Target, the UPF0297 protein E5347_03480 from the Terrabacteria group: MNNNLDQTMQFNLSINKGDLTKSILTDVYNALQEKGYNPVNQLVGYLISGDPSYITSYNGARALLRKLERDEILEEVIKSYLEIK

Starting binder, a nanobody of 123 residues: DVQLVESGGGLVQPGGSLRLSCAASGFTISSYNMGWFRQAPGKEREFIGAIFVVLDRALYAVSVKGRFTISRDNSKNTLYLQMNSLRPEDTAVYYCAATSPNKPFDEDDVDYWGQGTLVTVSS

The site comprised helical residues of the target, including N41, Q42, I48, S49, S53, Y54 and R62, and loop residues such as Y37, N38, D51, T56 and S57. The binder's CDR2 laid F52, V54, L55 and L59 against the patch around target Y54, while CDR3 supplied P104, F105 and D106. Both chains are numbered sequentially, without an antibody scheme.

Nothing was tested at the bench; all structures and effects on binding were computed. Each trial edited the template, meaning the best design so far, and was compared with it.

## Trial 1: R57F

The CDR2 edit R57F was predicted to bind worse. The arginine had only grazed target V44 and I48, and the phenylalanine found no lasting partner. Elsewhere, binder N33 lost its hydrogen bond to target S53, although the backbone of binder K103 gained one and binder L55 reached target Y54. The ring may have been left exposed, with little to bury it.

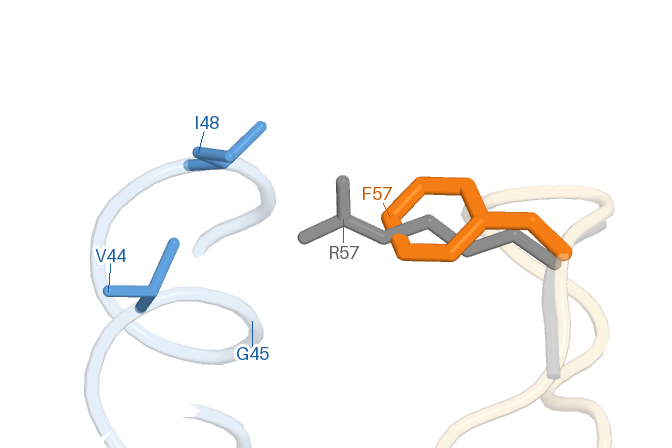
R57F near target V44, G45 and I48, with the old side chain in gray, the new one in orange and target residues in blue. Dashes in these pictures mark polar contacts in a single prediction; the text goes by what most predictions agree on, which may be fewer bonds.

## Trial 2: V54Y

With V54Y, also in CDR2, the nanobody was predicted to bind worse. Valine had rested against target S49, D51 and Y54, whereas tyrosine kept only the first two. New backbone hydrogen bonds from binder P101 and K103 to target S53 did not compensate. The larger side chain probably fitted this spot less closely.

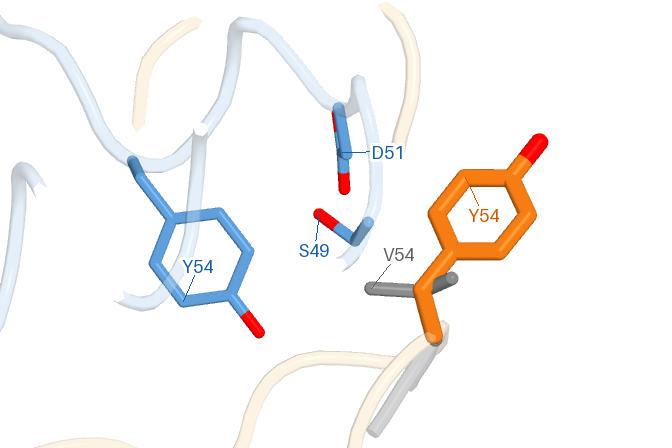
V54Y beside target S49, D51 and Y54.

## Trial 3: L59W

L59W gave a design predicted to bind worse. The CDR2 leucine had lain against target N41, Q42 and Y54. Tryptophan traded Q42 for G45 and hydrogen-bonded to target Y54, and the backbone of binder K103 bonded to target S53. These contacts did not clearly explain the decline, though losing Q42 may have mattered.

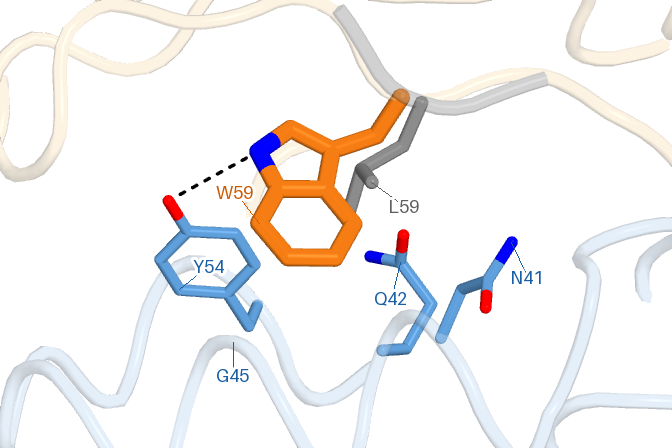
L59W among target N41, Q42, G45 and Y54.

## Trial 4: P104Q

In CDR3, P104Q was predicted to bind far worse. Proline had leaned on target R62, but the glutamine variant could not be placed reliably on the target. Because proline restricts the backbone, it may have held binder F105 and D106 in position for their hydrogen bonds.

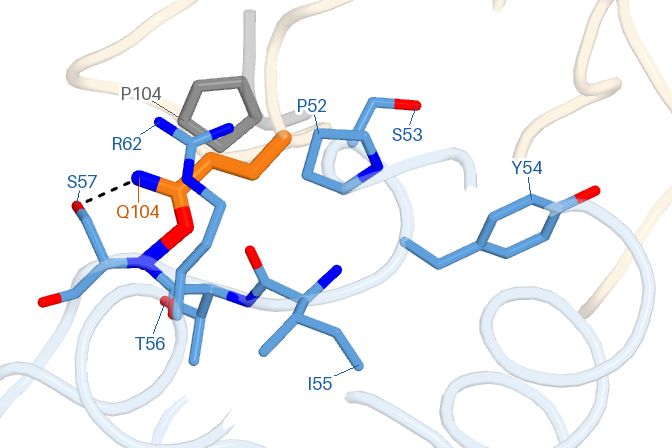
P104Q with target residues P52 through S57 and R62.

## Trial 5: L55V and E107R

Together, L55V and E107R were predicted to bind far worse, and no dependable complex emerged. Binder L55 had covered target I48 and S49, while E107 in CDR3 had no regular partner. The shorter valine may have lost its reach, or the charge reversal may have disturbed CDR3; the trial could not separate the two.

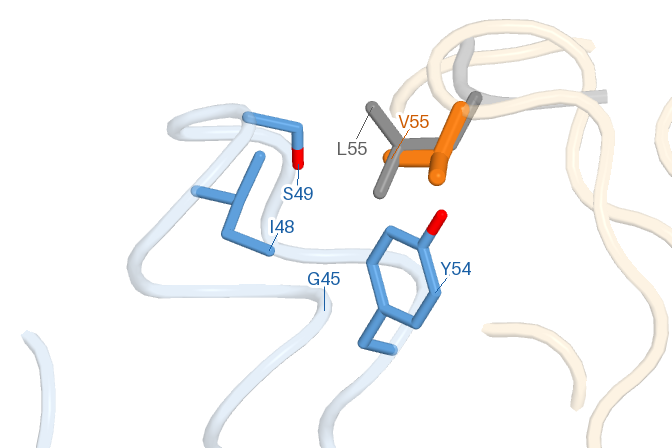
L55V near target G45, I48, S49 and Y54.

## Trial 6: F52D and F105P

The variant carrying F52D and F105P was predicted to bind far worse. Its position on the target was uncertain. Binder F52 had pressed against target S53 and Y54, and the F105 backbone had hydrogen-bonded to target Y37 and S53. Aspartate put a charge in place of a ring, and proline removed a backbone NH, so either edit could have been responsible.

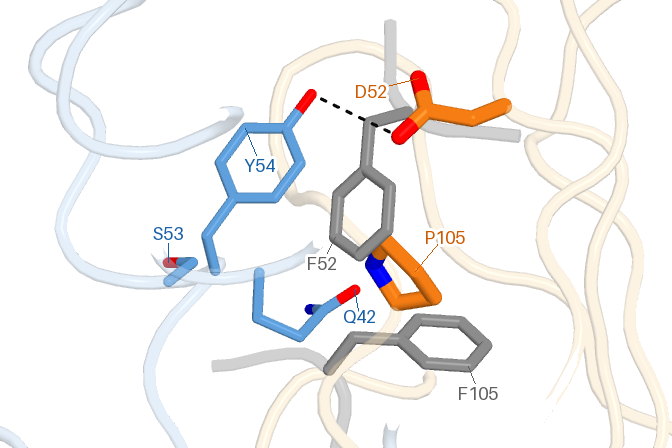
F52D and F105P, shown with target Q42, S53 and Y54.

## Trial 7: P104E

P104E was predicted to bind far worse. Although the proline's partner, target R62, could in principle pair with glutamate, no convincing binding mode appeared. Taken with P104Q, this suggested that the shape of proline mattered more than a complementary charge.

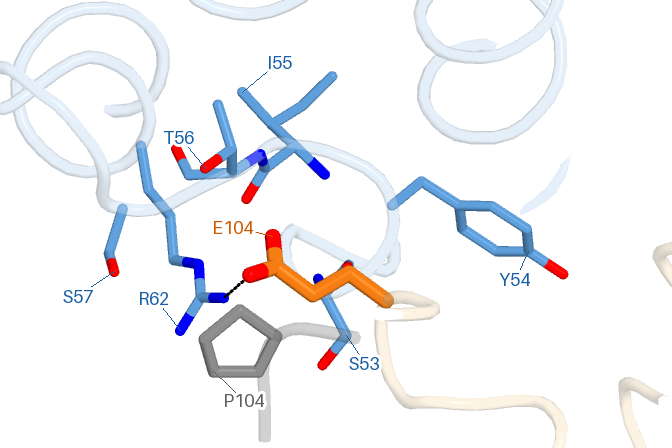
P104E with target residues S53 through S57 and R62.

## Trial 8: F52I

After the single edit F52I, the binder was predicted to bind far worse and had no reliable placement. Isoleucine preserved hydrophobicity but lacked the flat ring that had met target S53 and Y54. Nonpolar character alone therefore seemed insufficient.

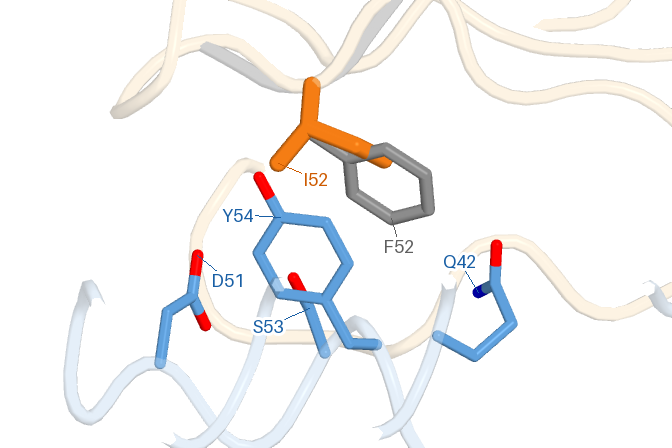
F52I laid onto the template's pose, near target Q42, D51, S53 and Y54.

## Trial 9: F52R

F52R produced a nanobody predicted to bind far worse. Arginine can stack on aromatic rings and pair with carboxylates, and target Y54 and D51 were both nearby, yet no credible complex resulted. A flexible, charged chain was probably a poor substitute for the ring against target S53 and Y54.

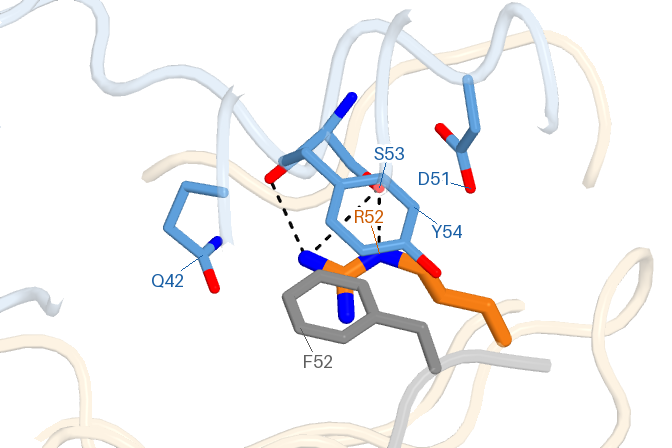
F52R beside target Q42, D51, S53 and Y54.

## Trial 10: V54L and P101H

The combination of V54L and P101H was predicted to bind worse. Leucine kept the valine's contact with target D51 but lost S49 and Y54. In CDR3, proline had brushed target D51 and S53, and histidine made no persistent contact. The poorer packing echoed V54Y, although P101H may have shared the cost.

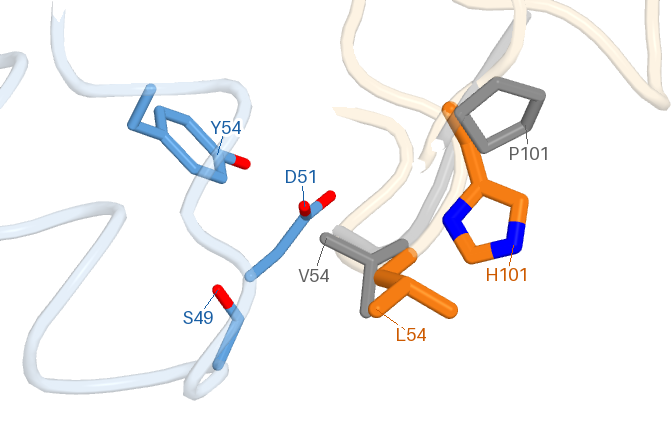
V54L and P101H, shown with target S49, D51 and Y54.

## Trial 11: L59F and D106L

With L59F and D106L, the design was predicted to bind far worse, and its arrangement on the target was unresolved. Binder D106 had hydrogen-bonded to target Y37, T56 and the backbone of S57, which a leucine side chain cannot do. That loss was a plausible cause, but phenylalanine at binder position 59 may also have upset packing against target N41, Q42 and Y54.

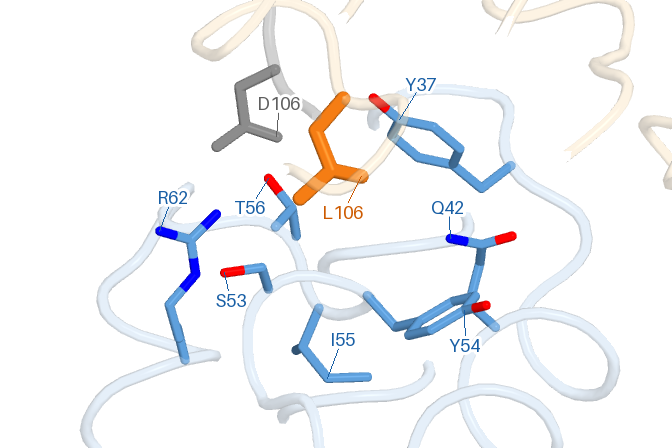
D106L amid target residues including Y37, T56 and R62.

## Trial 12: F52T

F52T was predicted to bind far worse, leaving the starting design as the template. No trustworthy complex was obtained. Threonine, small and branched, presumably could not cover the surface of target S53 and Y54 as phenylalanine had.

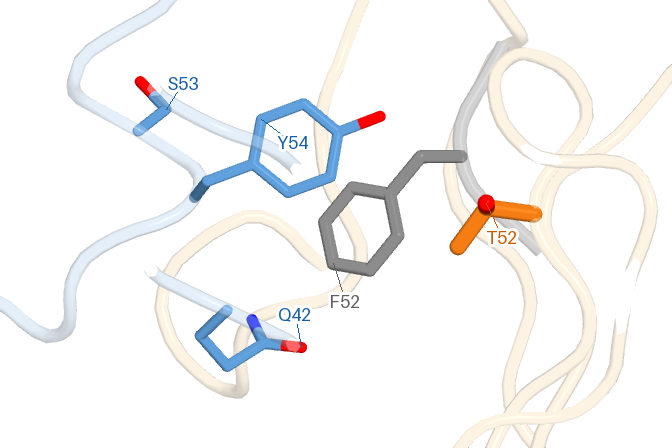
F52T beside target Q42, S53 and Y54.

## Trial 13: F52W and R57H

The pair F52W and R57H was predicted to bind better, and the variant became the template. Tryptophan retained the packing against target S53 and Y54, extended it to Q42, and hydrogen-bonded to both the backbone and side chain of S53. At binder position 57, a glancing contact with target Y54 replaced those with V44 and I48. The indole, a broad ring with an NH donor, offered an attractive explanation, but neither edit was tried alone.

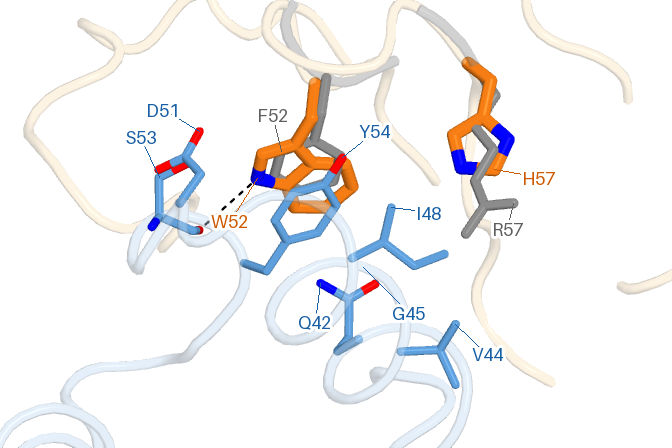
F52W and R57H among target residues including Q42, V44, I48, S53 and Y54.

## Trial 14: W52Q

On the new template, W52Q was predicted to bind far worse. Tryptophan had engaged target Q42, S53 and Y54, whereas the glutamine variant lacked a well-defined binding mode. Glutamine can also donate hydrogen bonds, so that ability apparently did not suffice without an aromatic surface.

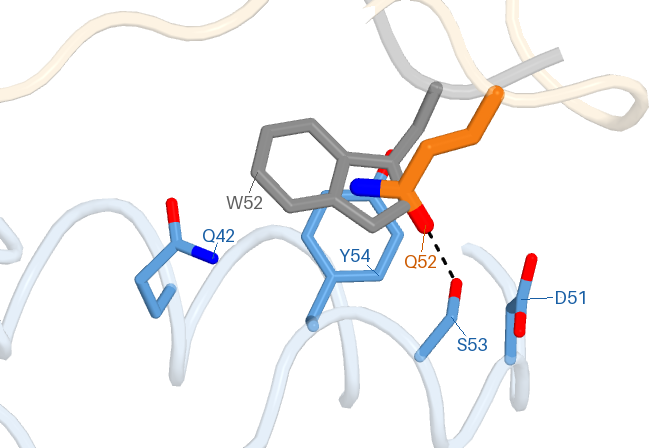
W52Q near target Q42, D51, S53 and Y54.

## Trial 15: V54Y

V54Y, now made alongside binder W52 and H57, was predicted to bind far worse. Valine had still touched target S49, D51 and Y54, but this time the tyrosine variant could not be positioned with confidence. The penalty exceeded that in trial 2, perhaps because the edited CDR2 left less room for another ring.

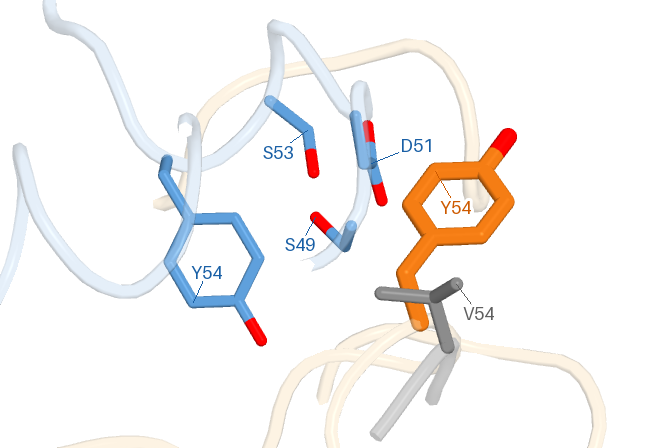
V54Y laid onto the template's pose, beside target S49, D51, S53 and Y54.

## Trial 16: H57Q

With H57Q, the nanobody was predicted to bind better, and Q57 joined W52 in the template. Histidine had only skimmed target Y54, and glutamine had no stable contact, so the contacts did not explain the gain. A neutral, flexible polar group may suit this peripheral position, consistent with the decline after R57F.

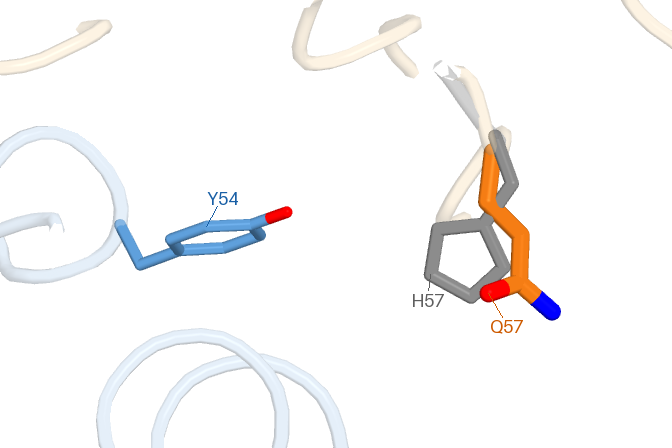
H57Q near target Y54.

## Trial 17: V54L and D106N

V54L combined with D106N was predicted to bind far worse and yielded no reliable complex. Valine had fitted against target S49, D51 and Y54, and aspartate had bonded to target Y37, T56 and S57. Asparagine removed the charge and turned one acceptor into a donor, possibly breaking that network. Leucine had accompanied poorer packing in trial 10, however, so neither edit could be blamed alone.

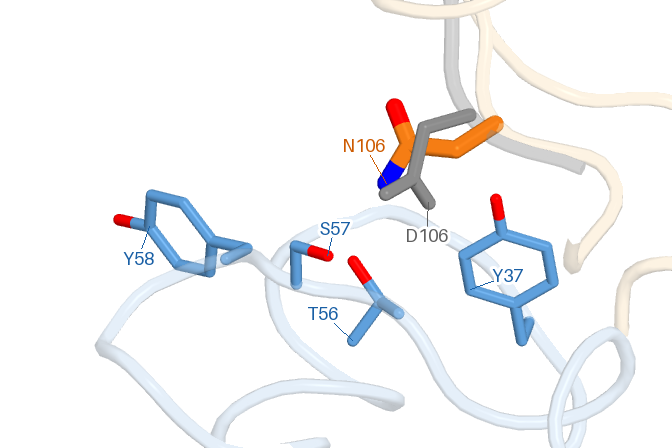
D106N laid onto the template's pose, with target Y37, T56, S57 and Y58.

## The resulting design and the target's preferences

The best design overall came from trial 16 and differed from the start by F52W and R57Q: DVQLVESGGGLVQPGGSLRLSCAASGFTISSYNMGWFRQAPGKEREFIGAIWVVLDQALYAVSVKGRFTISRDNSKNTLYLQMNSLRPEDTAVYYCAATSPNKPFDEDDVDYWGQGTLVTVSS

It was predicted to bind better than the starting nanobody, and its interface was modelled with moderate confidence.

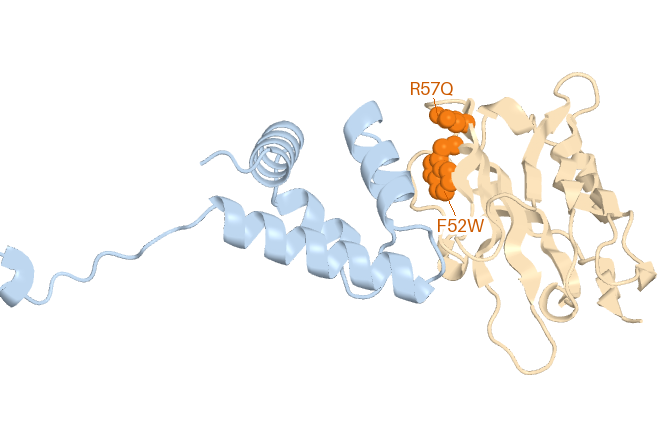
The whole final complex, with the target in pale blue, the binder in pale orange and the side chains from F52W and R57Q as orange spheres.

The predictions favored an aromatic side chain at binder position 52 against target S53 and Y54, with tryptophan in the best design. Around it they favored the aliphatic binder residues V54, L55 and L59, and a polar glutamine at the peripheral position 57. In CDR3 they favored keeping P104 against target T56 and R62, the backbone bonds of F105, and the D106 carboxylate facing target Y37, T56 and S57. The evidence for binder L55, F105 and D106 came only from paired edits, while binder N33, F47 and V62 kept their contacts untested.

By the same predictions, the choices to avoid in the binder were nonaromatic residues at 52, extra bulk at 54 or 59, phenylalanine at 57, flexible polar replacements for P104, and edits that put the CDR3 hydrogen bonds at risk.